Engineer: Our target is a DUF4136 domain-containing protein from an unclassified Wenzhouxiangella, possibly just one domain of it, and our binder is a nanobody.

Target: MYRCLAVILIATLTACGGTQVRPYGEHYSPTLPGEVEVFYSFPHEEHNKIGAVDVKRYKPGFSKPTVYDAVEKLQEAGAELGAHAVVVVDSQNIDDRVIRVTAEAIRWPD

Starting nanobody: QVQLVESGGGLVQVGGSLRLSCVVSGSIPNLGIMGWYRQAPGKRREMVADITLAGRTSYAGSVKGRFTISRDNAKKTSYLQMNNVKPEDTGVYYCRLRGLDDYWGQGTQVTVSS

The two are predicted to dock like this:
């Protein structure tokens, strides 16, 4: 994943790719993207919120993207934070081909 | 289009064993947490066991040590091994898949006879 450089206003390389992660404090070793669950609502099981995830997903073609199209990006971003799961808190179609999804990254207790 | 199909239910004697299976059919981008729930007549549906994508398991206290949940992600299948069954284990067992959406199977009857 590319990083945004706040100092470079005219960066032509898409370093962010529309993906941003923000840990809430404690750092965790990355988890495996394929093992990160994605939910629409917080699970009732006890969990710790460890960070926020903000992804954008471009989908070529004629149908608008949905949260399902962003699942892989959500899993990758969550895994970077060390999440066991991400919980979708908002989604917005920026236009007919781009969806922005924000999520909370969580971990199960030890 | 996603369906959960349970199998393996039936009649089992007290102290016996039974293995339930749940296969997820259809296209789904995220398997999520797979689980088993049960409902006896006149009672609320209760959690029996859960297993995460990474293999972390959780059990209801009433089945801990007797039941084992497992999963095969390549086959999109979960299993519930029920050992040393008791009369209170009688009920309809439902498979559940929790991810972006929440899916339930149609249920399979387990009847423990003495």
């Amino acid at each position: 994943m590319y990083r945004c450089l706040a100092v470079i206003l005219i960066a032509t390389l898409t370093a962010c790719g529309g993906t941003q992660v923000r840990p809430y404090g404690e750092h965790y070793s990355p988890t495996l993207p394929g093992e990160v669950e994605v939910f629409y609502s917080f699970p009732h099981e006890e969990h710790n919120k460890i960070g926020a995830v903000d992804v954008k997903r471009y989908k070529p073609g004629f149908s608008k993207p949905t949260v399902y199209d962003a699942v892989e990006k959500l899993q990758e971003a969550g895994a970077e934070l060390g999440a066991h799961a991400v919980v979708v808190v908002d989604s917005q179609n920026i236009d007919d081909r781009v969806i922005r999804v924000t999520a909370e990254a969580i971990r199960w207790p030890d | 289009q996603v369906q959960l199909v349970e199998s393996g239910g039936g009649l089992v004697q007290v102290g016996g064993s039974l293995r339930l299976s749940c296969v997820v059919s259809g296209s789904i981008p995220n398997l999520g947490i797979m689980g088993w729930y049960r409902q006896a007549p006149g009672k609320r549906r209760e959690m029996v066991a859960d297993i995460t994508l990474a293999g972390r398991t959780s059990y209801a206290g009433s089945v801990k040590g007797r039941f084992t949940i497992s999963r095969d992600n390549a086959k999109k299948t979960s299993y519930l091994q029920m050992n040393n069954v008791k009369p209170e284990d009688t009920g309809v067992y439902y498979c559940r898949l929790r991810g972006l959406d929440d899916y339930w199977g149609q249920g399979t009857q387990v009847t423990v006879s003495s």

Numbering runs sequentially along each chain, without an antibody scheme. Where is the site?

Analyst: It centres on the target's E37, V38 and F39 strand, flanked by E35, V36, Y40, E45, W108 and the helical V67 and Y68. It mixes acidic side chains, hydrophobic surface and exposed backbone. Every structure and effect here is computed rather than measured, with outcomes resting on how a prediction model rates the interface.

Engineer: We compare each mutant with the incumbent, the best design so far. The binder's G99, in CDR3, grazes the target's V38, F39 and Y40. What happens to predicted binding with G99→L?

Analyst: It gets weaker, and the mutant has no reliable placement on the target. Leucine may crowd the strand, or the loop may need glycine's flexibility.

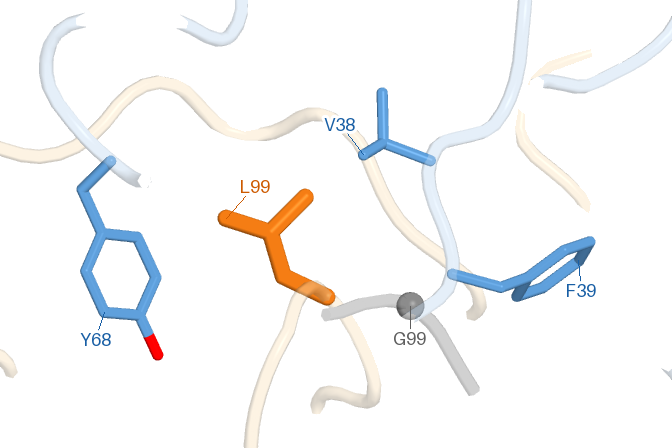
G99→L near target V38, F39 and Y68, with the old side chain gray, the new one orange and target residues blue. Dashes in these pictures mark polar contacts in a single prediction; the discussion ignores those that don't recur across predictions.

Engineer: L53, in CDR2, rests against target E35 and E37, and its backbone hydrogen-bonds to E37. Is L53→A expected to keep, gain or lose binding?

Analyst: It is likely to lose binding, and its position becomes uncertain. In this starting design, leucine's contact may help hold CDR2 in place.

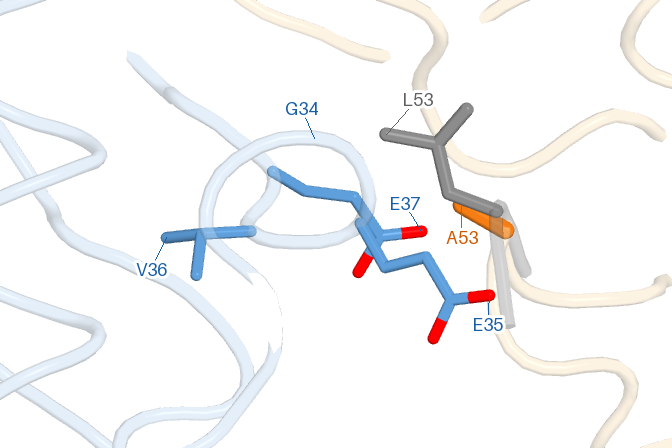
L53→A beside target E35 and E37.

Engineer: P29, in CDR1, lies against the target's Y68. Does P29→F reduce predicted affinity?

Analyst: Yes, it seems to decrease, with no dependable binding mode. Phenylalanine could stack with tyrosine in principle, but proline's compact, rigid ring probably suits this loop better.

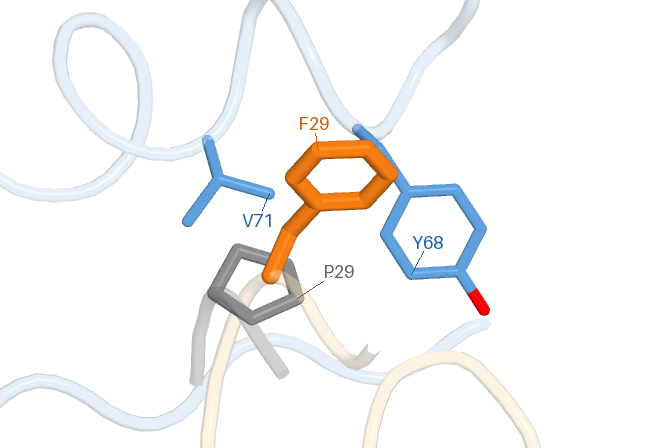
P29→F near target Y68 and V71.

Engineer: I33, also in CDR1, contacts target E37 and F39. What is the net effect of I33→V?

Analyst: A predicted net loss, and the complex is no longer well defined. Valine is one carbon shorter and may cover that surface less fully.

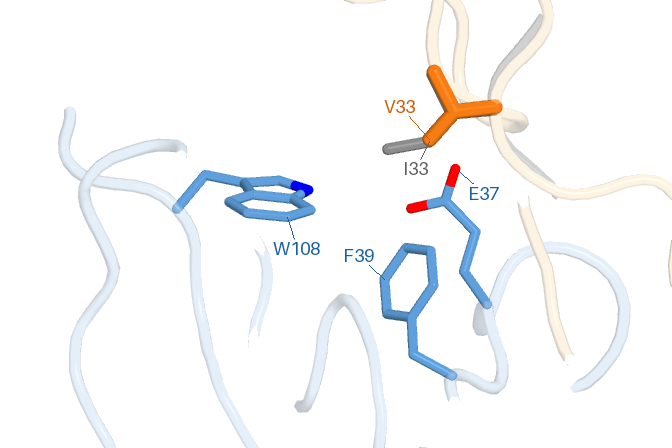
I33→V near target E37, F39 and W108.

Engineer: Back to L53, against target E35 and E37. What happens with L53→H?

Analyst: Modelled binding gets weaker, without a trustworthy pose. Histidine might seem a partner for glutamates, but it is often uncharged, and its ring may fit poorly here.

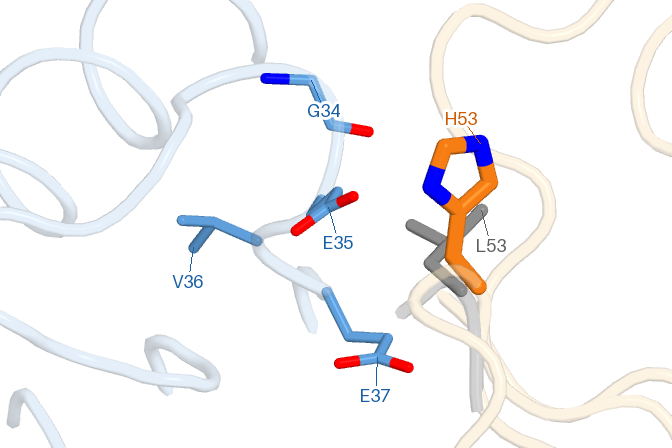
L53→H, laid onto the earlier design's pose, beside target E35 and E37.

Engineer: T52, in CDR2, only brushes target E37 and W108. Should T52→F keep, gain or lose binding?

Analyst: It is predicted to gain, and becomes the incumbent. F52 settles against the target's E37, E45 and W108. The ring probably fills space that threonine left open, meeting the tryptophan and the nonpolar stems of the glutamates.

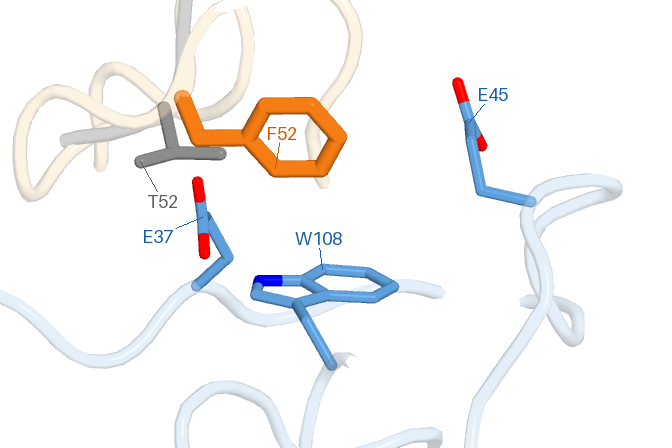
T52→F among target E37, E45 and W108.

Engineer: With F52 in place, does I33→Y, at that contact with target E37 and F39, reduce predicted affinity?

Analyst: Yes, sharply, and no convincing pose emerges. Since both a smaller and a larger residue fare worse, this spot seems closely matched to isoleucine.

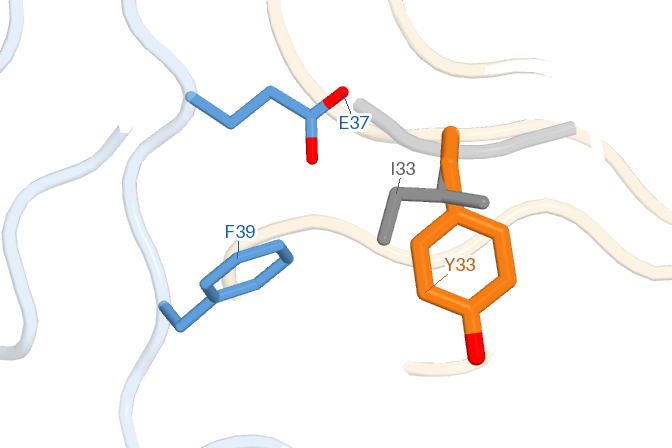
I33→Y beside target E37 and F39.

Engineer: F52 contacts target E37, E45 and W108. L100, in CDR3, touches target V38, F39, Y40, V67 and Y68, and forms a backbone-to-backbone hydrogen bond with V38. What is the net effect of F52→Y + L100→A?

Analyst: A large predicted loss. A100 retains the backbone bond but otherwise contacts only Y40. Y52 loses E45, and the binder's R56 loses a hydrogen bond to the backbone of target P109. Uncovering leucine's hydrophobic patch is a plausible cause, though the two swaps can't be separated.

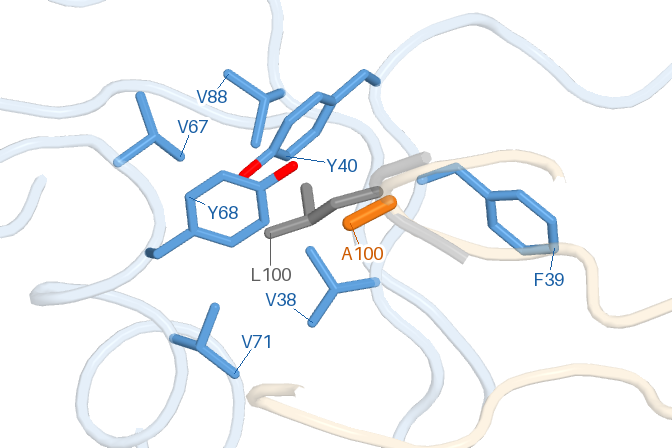
L100→A near target V38, F39, Y40, V67 and Y68.

Engineer: G32, in CDR1, makes only glancing contact with target E37. What happens with G32→L?

Analyst: Predicted binding gets much weaker, and the nanobody can't be placed with confidence. There may be no room for leucine, or the loop may need a backbone shape that favors glycine.

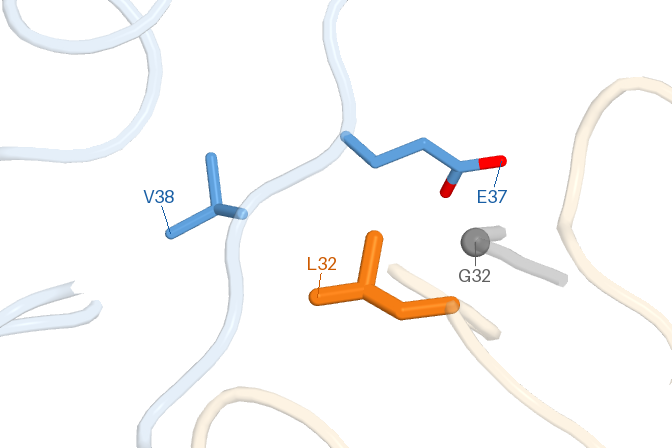
G32→L near target E37 and V38.

Engineer: Take L100 alone, on the patch spanning target V38 to Y40, V67 and Y68. Is L100→Q expected to keep, gain or lose binding?

Analyst: It is likely to lose a great deal, with no settled pose. Glutamine has comparable size but a polar tip, which suggests the patch needs hydrophobic character as well as bulk.

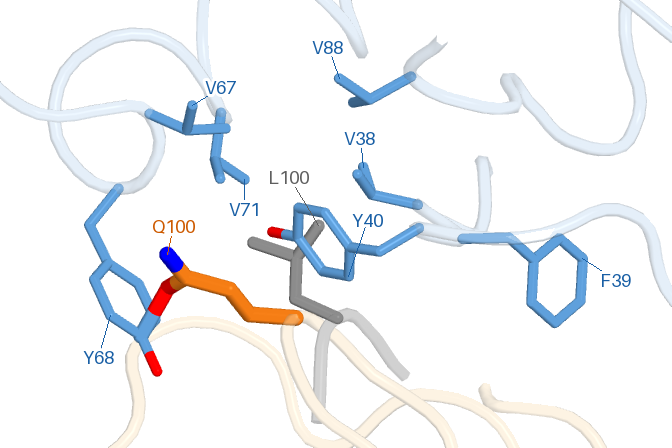
L100→Q near target V38, F39, Y40, V67 and Y68.

Engineer: L53 still lies against target E35 and E37. Does L53→I reduce predicted affinity?

Analyst: No, it seems steady, so the incumbent stays. I53 keeps both contacts and the backbone bond to E37. Leucine's exact shape appears dispensable.

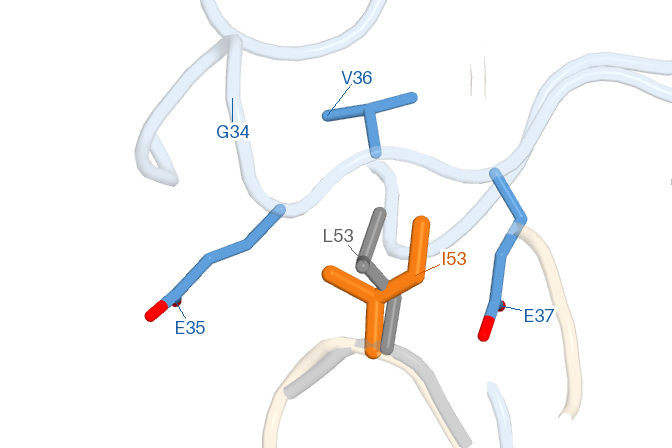
L53→I beside target E35 and E37.

Engineer: At that same contact with target E35 and E37, what is the net effect of L53→A now that F52 is next door?

Analyst: A predicted net gain, giving a new incumbent. A53 preserves both contacts and the backbone bond, while the binder's N30 adds a hydrogen bond to the backbone of target V38. This very swap hurt in the starting design. Perhaps F52 now anchors the loop, so a smaller neighbor can settle more comfortably.

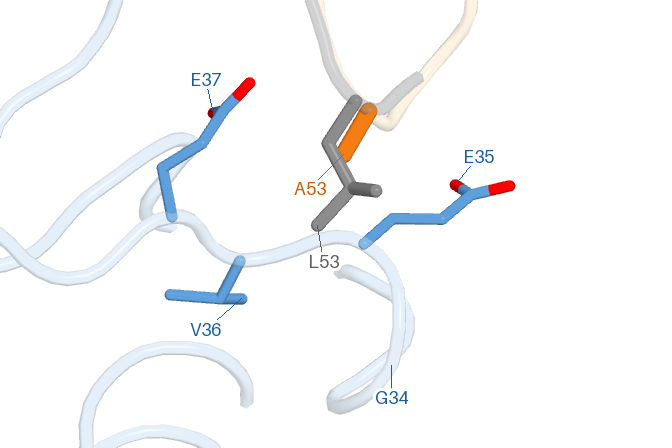
L53→A beside target E35, V36 and E37.

Engineer: N30, in CDR1, hydrogen-bonds to the backbone of target V36 and V38. D101, in CDR3, hydrogen-bonds to target Y68. What happens with N30→P + D101→Y?

Analyst: Modelled binding gets weaker. P30 touches Y68 and Y101 touches Y40 and Y68, but those hydrogen bonds vanish. The binder's P29 also loses contact with target V71, and its I33 with target E37. Proline may distort CDR1, or the missing bond to Y68 may matter; neither swap is isolated.

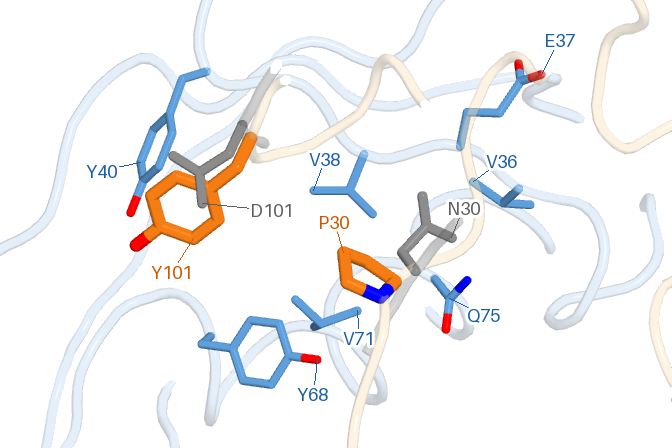
N30→P + D101→Y near target V36, V38, Y40 and Y68.

Engineer: Should N30→S alone, at those bonds to target V36 and V38, keep, gain or lose binding?

Analyst: It is predicted to gain, and takes over as incumbent. Yet S30 merely skims target V36, V38, V71 and Q75, without the hydrogen bonds. Again P29 loses V71 and I33 loses E37. The contacts don't explain the gain, but asparagine's bonds appear unnecessary.

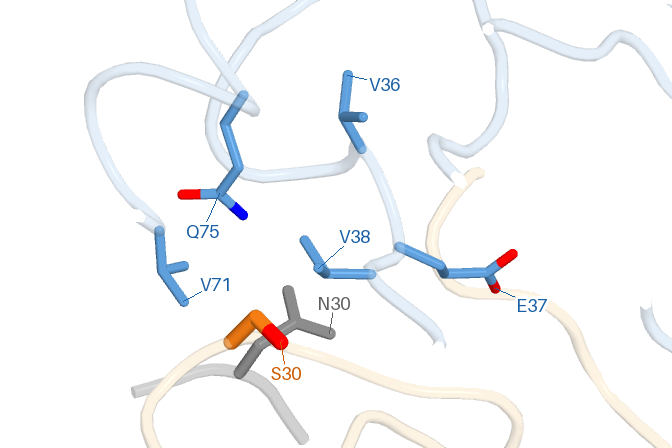
N30→S near target V36, V38, V71 and Q75.

Engineer: L31, in CDR1, lightly touches target G34, V36 and E37. Does L31→D reduce predicted affinity?

Analyst: Yes, it seems to fall steeply, and the binding mode is unresolved. A negative charge near target E35 and E37 is probably unwelcome, and leucine may also support the loop's shape.

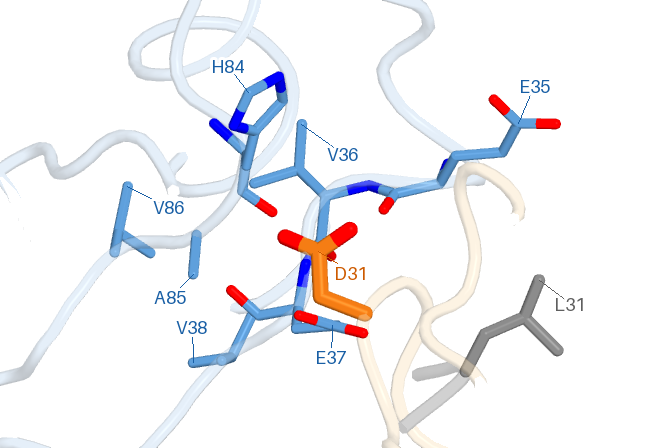
L31→D, laid onto the earlier design's pose, near target E35, V36, E37 and V38.

Engineer: I33 now contacts target F39, while D50, in CDR2, sits near the like charge of target E45. What is the net effect of I33→V + D50→N?

Analyst: A large predicted loss. V33 still meets F39, N50 hardly reaches E45, and the binder's P29 regains target V71. Removing a repulsion ought to help, so these contacts give no clear explanation. I33→V hurt by itself earlier and may contribute, but the effect of D50→N alone is unknown.

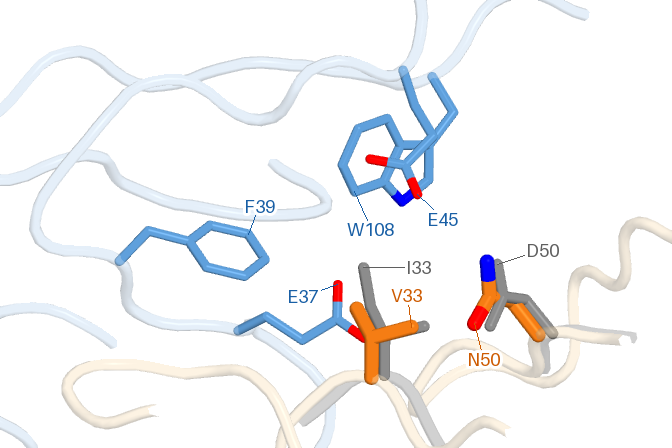
I33→V + D50→N near target E37, F39, E45 and W108.

Engineer: S58, in CDR2, has no consistent target contact. D101 both touches and hydrogen-bonds to target Y68. What happens with S58→T + D101→Q?

Analyst: Predicted binding improves, and both swaps join the incumbent. Q101 keeps the hydrogen bond, though with less packing against Y68. T58 still has no regular partner, and the binder's I33 gains contact with target W108. Shedding a negative charge may suit this acidic site, or threonine may steady the nanobody, but neither can take sole credit.

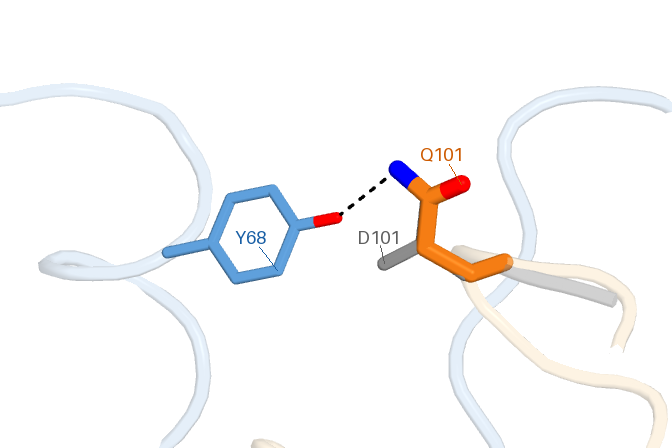
D101→Q beside target Y68.

Engineer: F52 rests against target E37, E45 and W108, and G99 grazes target V38 and F39. Is F52→V + G99→R expected to keep, gain or lose binding?

Analyst: It is likely to lose heavily, with no credible placement. Valine gives up the ring, and arginine adds bulk where leucine already fared worse. Either could be responsible.

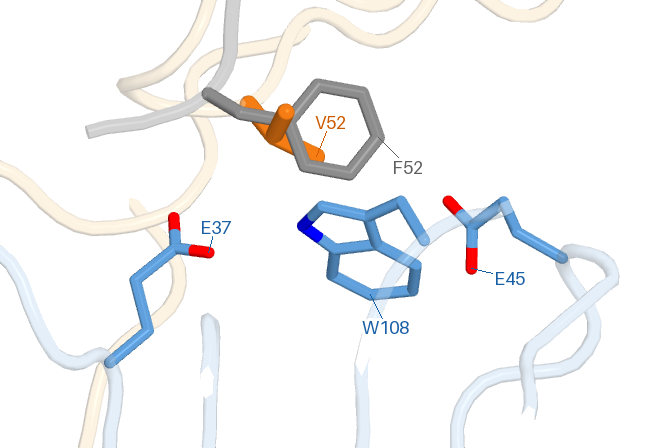
F52→V near target E37, E45 and W108.

Engineer: R56, in CDR2, lies against target W108 and hydrogen-bonds to the backbone of target P109. Does R56→K reduce predicted affinity?

Analyst: No, it seems steady, and the incumbent keeps arginine. K56 holds the P109 bond but loses the W108 contact, so that contact may add little.

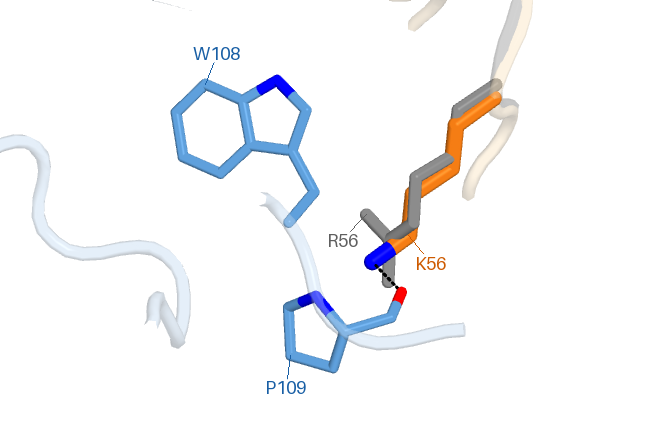
R56→K beside target W108 and P109.

Engineer: Which design comes out best overall?

Analyst: The one carrying N30→S + T52→F + L53→A + S58→T + D101→Q. Its predicted binding is far better than the start's, and its interface is modelled with confidence.

Final nanobody: QVQLVESGGGLVQVGGSLRLSCVVSGSIPSLGIMGWYRQAPGKRREMVADIFAAGRTTYAGSVKGRFTISRDNAKKTSYLQMNNVKPEDTGVYYCRLRGLQDYWGQGTQVTVSS

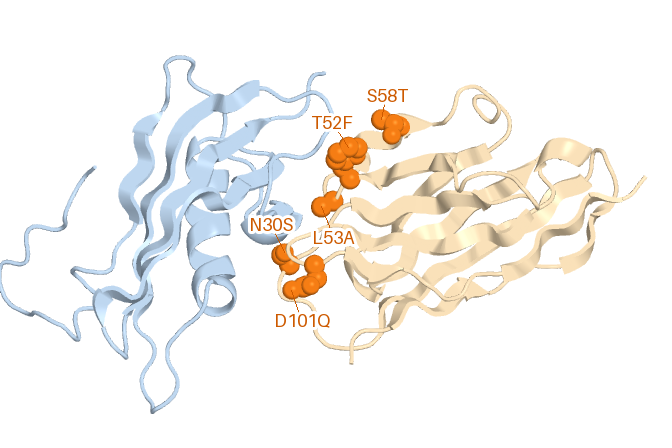
The final complex, with the target pale blue, the binder pale orange and side chains that differ from the start as orange spheres.

Engineer: So what does this target want from a binder?

Analyst: The predictions favor two hydrophobic anchors: the binder's L100 on the patch around target V38, F39, Y40, V67 and Y68, and its F52 against target E37, E45 and W108. Isoleucine suits binder position 33, covering F39 and W108, and proline suits 29, against Y68. Backbone hydrogen bonds from binder positions 100 and 53 hold target V38 and E37.

Around that core, they favor serine at 30 and, once F52 is present, alanine at 53. Arginine or lysine at 56 reaches target P109. Glutamine at 101 bonds to Y68, though its gain comes only together with T58. The binder's R98 forms a salt bridge with target E45 in both the starting and final designs, but no swap tests it.

They disfavor bulk at G32 and G99, aspartate at 31, a polar residue at 100, a larger ring at 29 and resizing I33. Above all, a swap's predicted value depends on its neighbors, and extra contacts alone don't make a better design.